# Designing a Minibinder Against SixA

A histidine sits at the heart of our site on SixA, a phosphohistidine phosphatase from Pseudomonadota. The binder is a 90-residue helical miniprotein. Its structures are computed, and every verdict on binding comes from a predicted score for the interface, not from an experiment.

Target sequence: MQLVLVQHGQAVPKDQDPSRPLTDTGRRDADALASFLGRAEAVPPTVWHSGKPRARQTAETLSVGNAAAARDGLGPSDDVEPVAAELAERQSDLMIVGHQPFLGRLASRLLTGDPAGMTVAFEPGSAVGLDRTDEGWALAWMVRPGLFTRG

Starting binder: SSLVERIRAMDFAGQREALRELYDRLQKATSPREKLRLSNVLYSVIAGAQRKAAESSADPEAAARLLALTDEVLAYLDKNYSDDGDPLDQ

A model of the two together, with the target as the first chain:
Amino acid sequence: MQLVLVQHGQAVPKDQDPSRPLTDTGRRDADALASFLGRAEAVPPTVWHSGKPRARQTAETLSVGNAAAARDGLGPSDDVEPVAAELAERQSDLMIVGHQPFLGRLASRLLTGDPAGMTVAFEPGSAVGLDRTDEGWALAWMVRPGLFTRG
Amino acid sequence: SSLVERIRAMDFAGQREALRELYDRLQKATSPREKLRLSNVLYSVIAGAQRKAAESSADPEAAARLLALTDEVLAYLDKNYSDDGDPLDQ
């Protein structure tokens, strides 16, 4: 089972727009990530997001042929354990578009058993690929927007 | 067992004491790496505390004191260490 964790693209600061939609840079980074993942055939057919505008907009850019769906429990401060338990039983590939610190804590929880066991250096527009095998979770790859958007 | 697992095994009063100590350590920390590590520990401790309080009716006064502290610490974390706040680098 393949899991892709995506931090939403750069968003407008709260004091400029409380709904915090993507900036132009955030949209370009999401487009670049979509192109890269699409060419690699690495976009899962199911895409979840937190429901926040910045996560929804990123998820909609990344999803192919399928509607991105909002799910409860994917907010920045939410407990990772319910999602980790659901993922332990899931058979189909999944992308989650969300936020820090949730995504870093989820990745650490899956890879080490401890949400604080390691640091995964997410930044807006980053993606991490994880595989679940019979031996547990393994980190397969990580990409950052700087790998695609500079030249 | 991890620190988070040890704290999760404590009663409400013990979790409150541990949460207070970790919060004080974060506020005094100067290393960016230590700040990030402590913030992740604190989010995990808070999540466990909230779940335990929701699942148990034991000692409601101690549970209420713990949850009040979790609210205070979450407000600090969300402002300084969360995508919902004003992160140092964005």

That histidine is the target's H8. Each step edits the current lead, the best design so far, and edited positions always belong to the binder.

## Step 1: S44Y and D84W

Problem: What happens with S44Y in helix 3 and D84W in the C-terminal loop?

Solution: The variant is a far poorer predicted binder, with no reliable pose. In the lead, S44 hydrogen-bonds to target R105 and rests against P115, while D84 forms salt bridges with target K52 and R54. Tryptophan cannot replace that charge, and tyrosine may crowd the helix face.

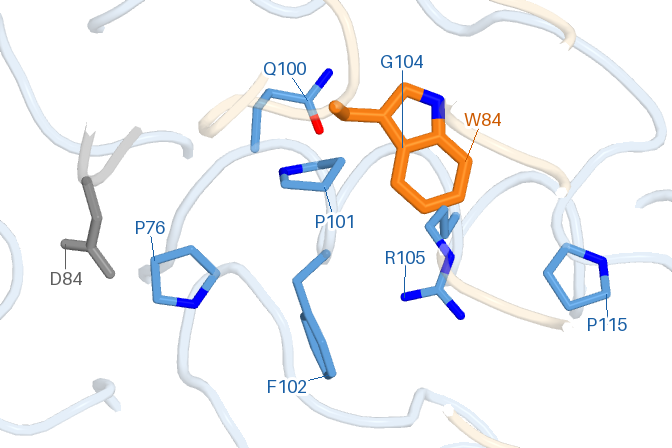
D84W overlaid on the lead's pose near target P76, Q100 and P101, with the old side chain gray, the new one orange and target residues blue. The close-ups each come from a single predicted structure, whose polar contacts are dashed; the discussion ignores those that don't recur across predictions.

## Step 2: Y43F and A47G

Problem: How does helix 3 respond to Y43F and A47G?

Solution: This pair scores far above the lead and replaces it. F43 lies against target S77, P101 and R105 just as tyrosine did, suggesting the hydroxyl is unnecessary. G47 only grazes target D79, where alanine packed. These contacts don't explain so large a gain.

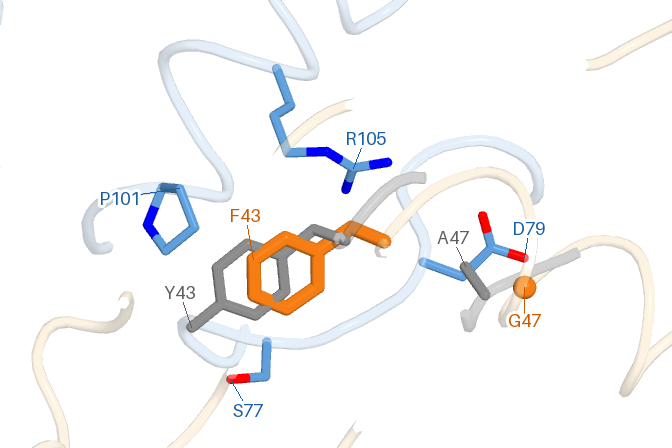
Y43F and A47G with target S77, D79, P101 and R105.

## Step 3: F43N and D83Y

Problem: What comes of F43N in helix 3 with D83Y in the loop?

Solution: The design underperforms badly in silico and finds no dependable pose. Asparagine gives up the ring lying against target P101. Tyrosine removes the carboxylate of D83, which hydrogen-bonds to target H8 and H99 and forms salt bridges with R20 and R54. Either loss could be responsible.

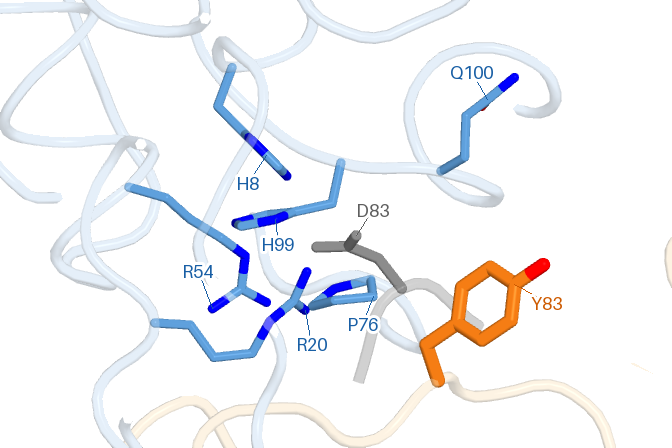
D83Y overlaid on the lead's pose among target H8, R20, R54 and H99.

## Step 4: G47R and D83Y

Problem: And if D83Y accompanies G47R instead?

Solution: These edits are predicted to destabilize the complex severely, leaving its geometry uncertain. Arginine could in principle pair with target D79, which glycine only brushes. However, the bulky, neutral tyrosine seems ill suited to the basic pocket that D83 occupies.

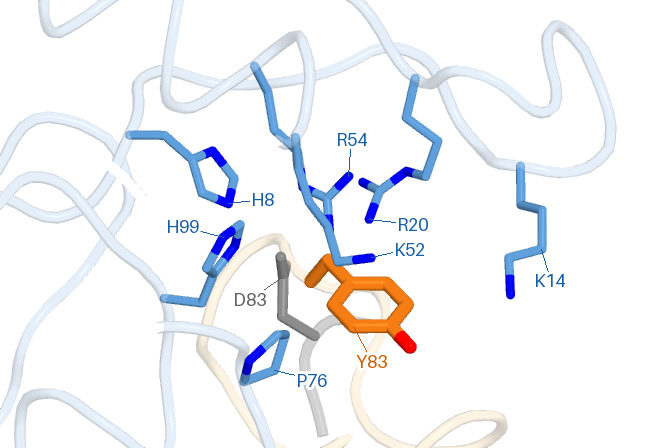
D83Y with target H8, R20, R54 and H99.

## Step 5: L74V and D83K

Problem: Where do L74V in helix 4 and D83K take the design?

Solution: It scores far below the lead, without a trustworthy pose. L74 only skims target S77, so the charge reversal is the likelier cause: lysine would bring a positive charge toward target R20 and R54.

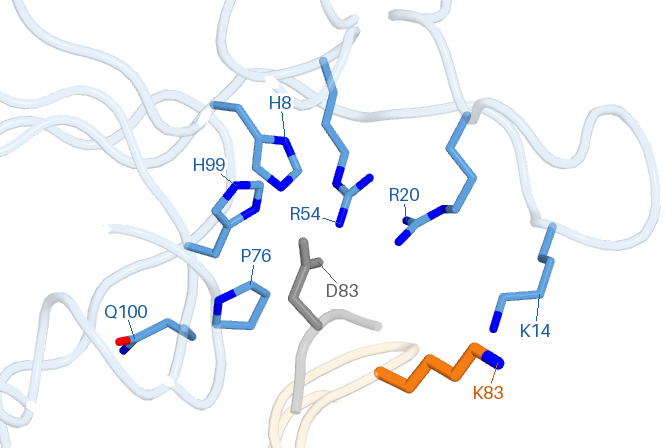
D83K overlaid on the lead's pose near target H8, R20, R54 and H99.

## Step 6: R37Y and L88A

Problem: What do R37Y in helix 3 and L88A near the C-terminus do?

Solution: They yield a better predicted binder, which becomes the current lead. Y37 packs against target A116, where arginine had no lasting contact, while position 88 stays off the interface. Binder S2 and L36 also settle against target D114 and T119, though S44 loses its hydrogen bond to R105. The broader packing plausibly outweighs that loss.

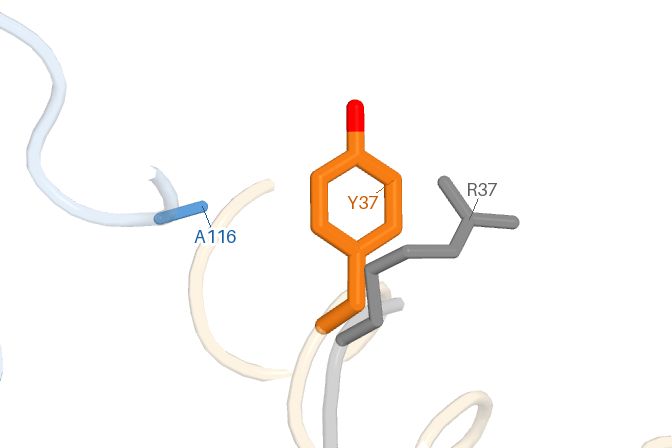
R37Y beside target A116.

## Step 7: R8A and L74S

Problem: How do R8A in helix 1 and L74S compare?

Solution: The variant scores about level with the lead, which stays. Binder R8 gives up its salt bridge to target E81, and position 74 loses its faint touch on target S77. Neither appears essential, perhaps because water competes for peripheral polar partners.

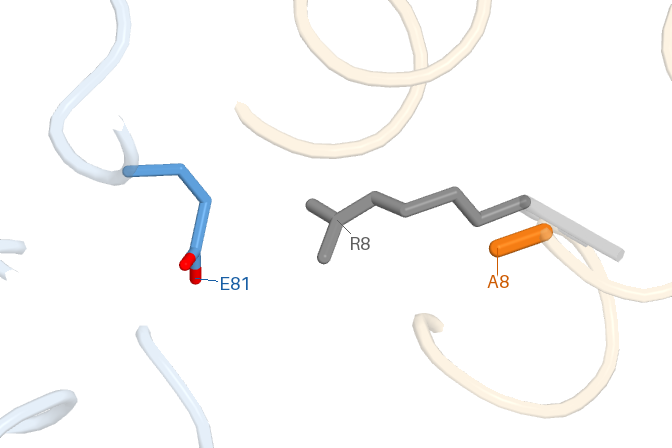
R8A beside target E81.

## Step 8: D83N and D84A

Problem: What follows from D83N and D84A, side by side in the loop?

Solution: The result is a much poorer predicted binder. N83 merely grazes target Q100 and P101, abandoning the histidines and arginines. A84 makes a backbone hydrogen bond to target R20, but its salt bridges are gone. Asparagine is nearly aspartate's shape, so the pair's lost charge probably matters most.

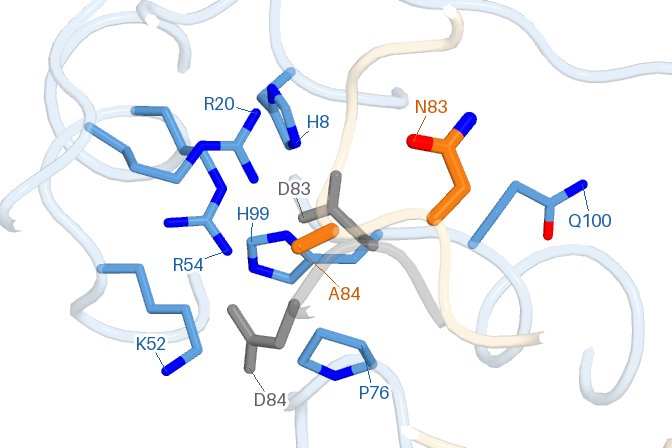
D83N and D84A with target H8, R20, K52, R54 and H99.

## Step 9: E5Q and S82M

Problem: How does the binder take E5Q in helix 1 and S82M in the loop?

Solution: It falls far below the lead in score. Position 5 skims target G113 either way. M82 packs on target P76, which serine only brushed, but binder D83 and D84 both lose that proline, and D84 loses its backbone hydrogen bond to target K14. Methionine seems to displace its neighbors.

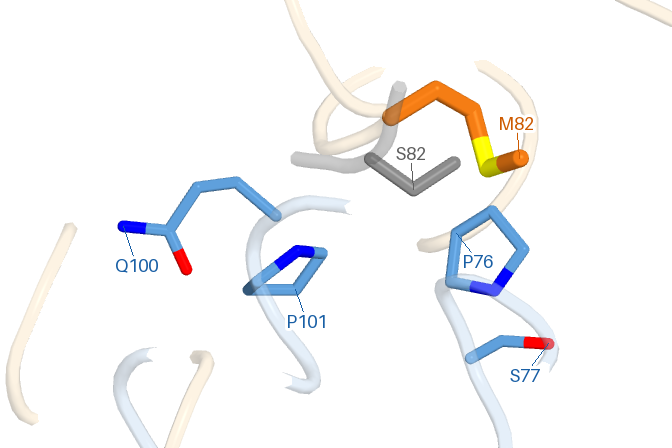
S82M with target P76, S77, Q100 and P101.

## Step 10: R8M and D83T

Problem: What is the effect of R8M together with D83T?

Solution: The pair is predicted to destabilize the complex greatly. Neither new residue holds a target contact, the binder shifts, and D84 lets go of target K14 and P76. Step 7 tolerated losing R8, which points to threonine, short and uncharged, as the main cause.

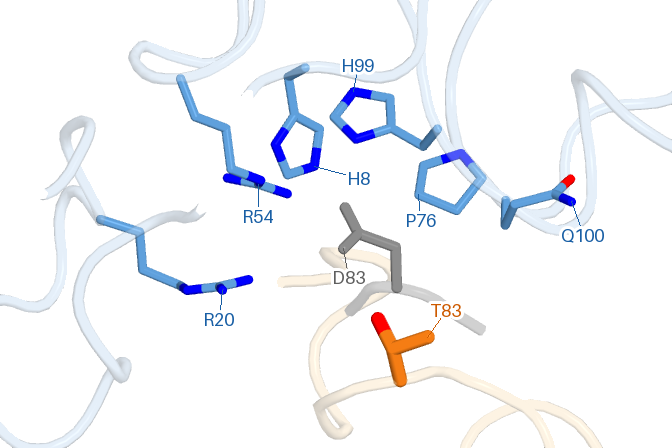
D83T with target H8, R20, R54 and H99.

## Step 11: S44L and E61A

Problem: What about S44L in helix 3 with E61A in helix 4?

Solution: This variant underperforms heavily in silico, and no convincing pose emerges. E61 has no regular target partner, whereas S44 sits against target P115. Leucine, like the tyrosine of step 1, may be too large there.

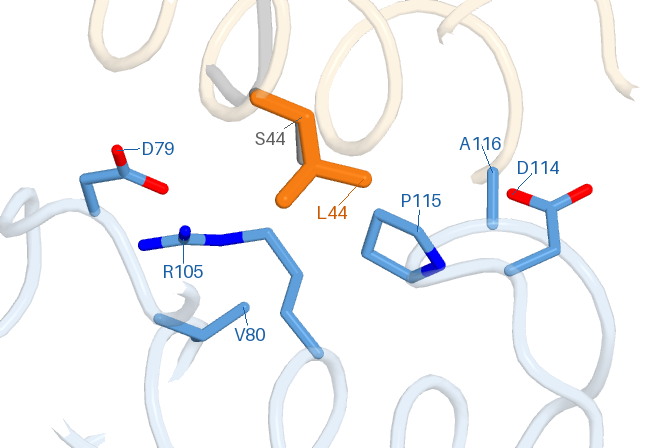
S44L overlaid on the lead's pose near target V80, R105 and P115.

## Step 12: F43Q and D78S

Problem: How do F43Q and the helix 4 edit D78S fare?

Solution: They make a far poorer predicted binder whose placement is unresolved. Glutamine lacks the flat ring that covers target S77, P101 and R105, and serine may not preserve binder D78's hydrogen bond to S77. The two effects cannot be separated.

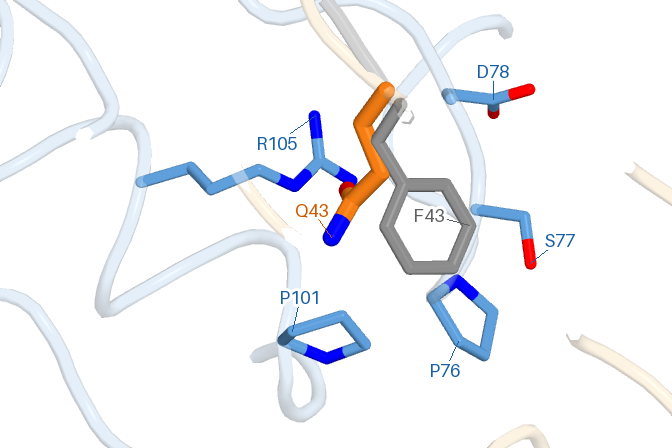
F43Q overlaid on the lead's pose near target S77, P101 and R105.

## Step 13: D83Q and P87V

Problem: What changes with the loop edits D83Q and P87V?

Solution: The design scores far below the lead. Position 87 is off the interface before and after. Q83 keeps none of aspartate's contacts, the pose moves, and D84 again releases target K14 and P76. A neutral amide appears unable to anchor the loop.

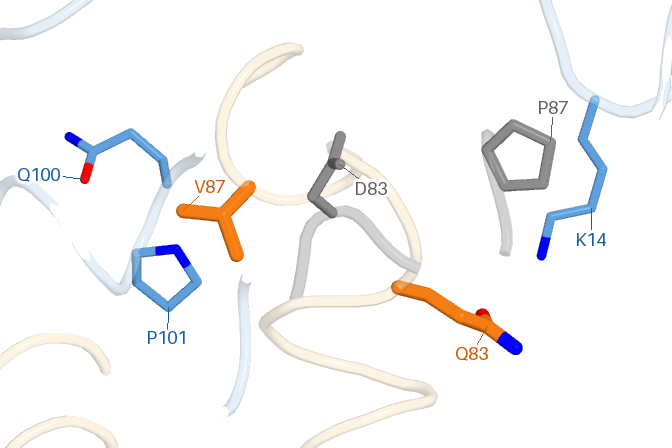
D83Q and P87V near target K14, Q100 and P101, with the old binder overlaid on the new pose.

## Step 14: F43D and S82D

Problem: What do the added acids of F43D and S82D bring?

Solution: A large destabilization is predicted, with no credible pose. D43 would put a charge against target P101 where the ring lay. D82 would add another beside the same proline, which serine only skims. Shedding water from these carboxylates is probably costly.

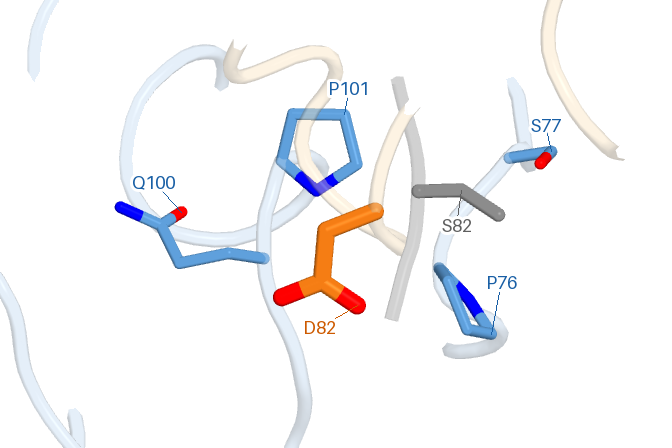
S82D overlaid on the lead's pose near target P76, S77, Q100 and P101.

## Step 15: V45A and G47N

Problem: How do V45A and G47N play out in helix 3?

Solution: The variant outperforms the lead in silico and takes its place. Position 45 has no stable target contact either way. N47 packs against target D79 and hydrogen-bonds to R105, contacts that glycine could not supply and that likely explain the gain.

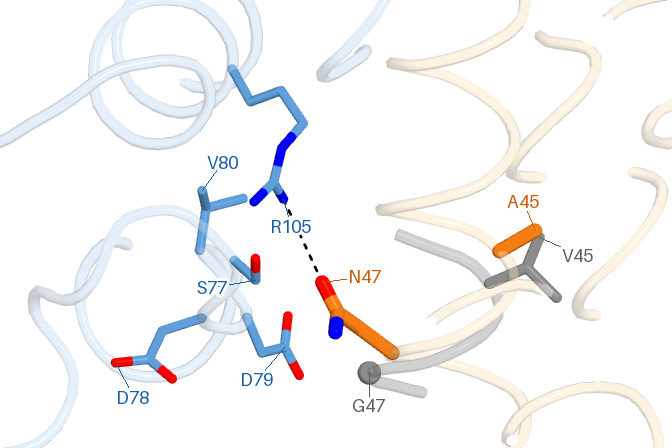
G47N and V45A with target D79, V80 and R105.

## Step 16: N47G and L74H

Problem: What results from N47G combined with L74H?

Solution: The design is a poorer predicted binder. H74 gains a hydrogen bond to the backbone of target S77, but G47 loses the bond to R105 and most contact with D79. Since A45 remains, this supports a role for asparagine, though histidine could carry its own cost.

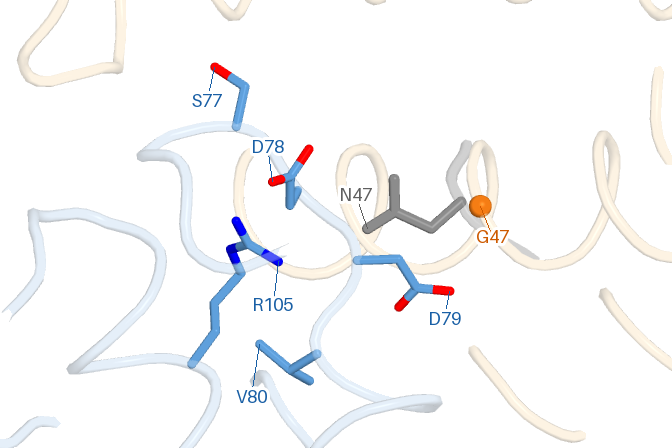
N47G with target D79, V80 and R105.

## Step 17: R8W and Y81R

Problem: How do R8W in helix 1 and Y81R in helix 4 perform?

Solution: They score far below the lead. W8 packs on target E81 and P115, where arginine only grazed E81, and position 81 swaps a light touch on target P101 for one on Q100. The binder shifts, and D83 loses its hydrogen bonds to target H8 and R20. The new packing apparently cannot make up for that.

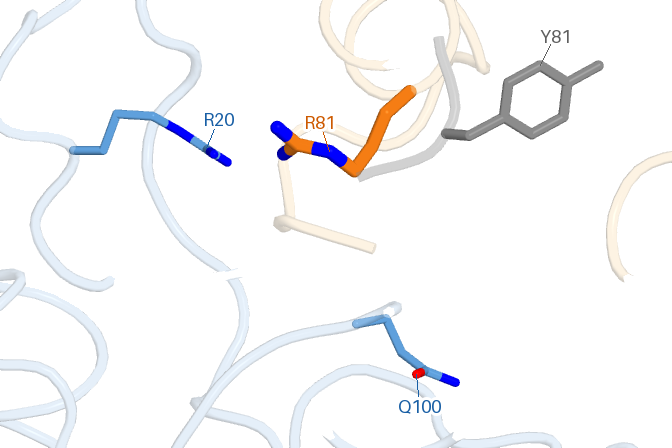
Y81R near target R20 and Q100, with the old binder overlaid on the new pose.

## What SixA wants from a binder

The best design comes from step 15 and carries R37Y, Y43F, V45A, A47N and L88A. It is a far better predicted binder than the start, with a confidently modelled interface.

Final binder: SSLVERIRAMDFAGQREALRELYDRLQKATSPREKLYLSNVLFSAINGAQRKAAESSADPEAAARLLALTDEVLAYLDKNYSDDGDPADQ

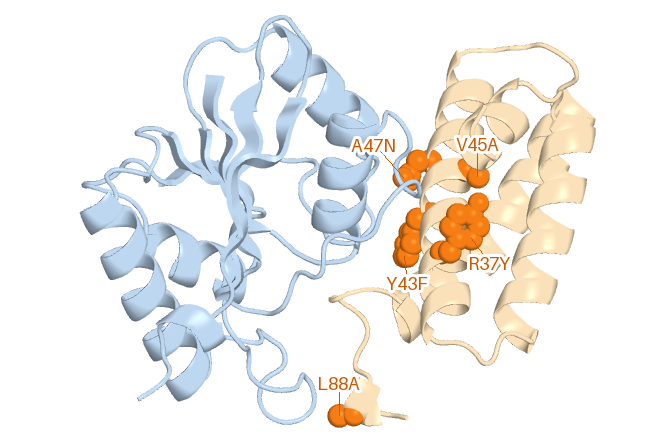
The final complex, with the target pale blue, the binder pale orange and side chains that differ from the start as orange spheres.

The predictions favor an acidic loop: binder D83 facing target H8, H99, R20 and R54, and D84 facing K52 and R54. Every variant replacing either scores far lower, though each carries a second edit.

Along helix 3, they favor phenylalanine at 43 against target P101, a small residue at 44 against P115, asparagine at 47 reaching R105, and tyrosine at 37 on A116. The final model also keeps binder R51 paired with target D79 and binder D78 hydrogen-bonded to target S77.

They disfavor neutral or positive residues at 83 and 84, non-aromatic polar ones at 43, bulk at 44, and bulk or charge at 82. New contacts elsewhere seem worthwhile only when the aspartates stay seated.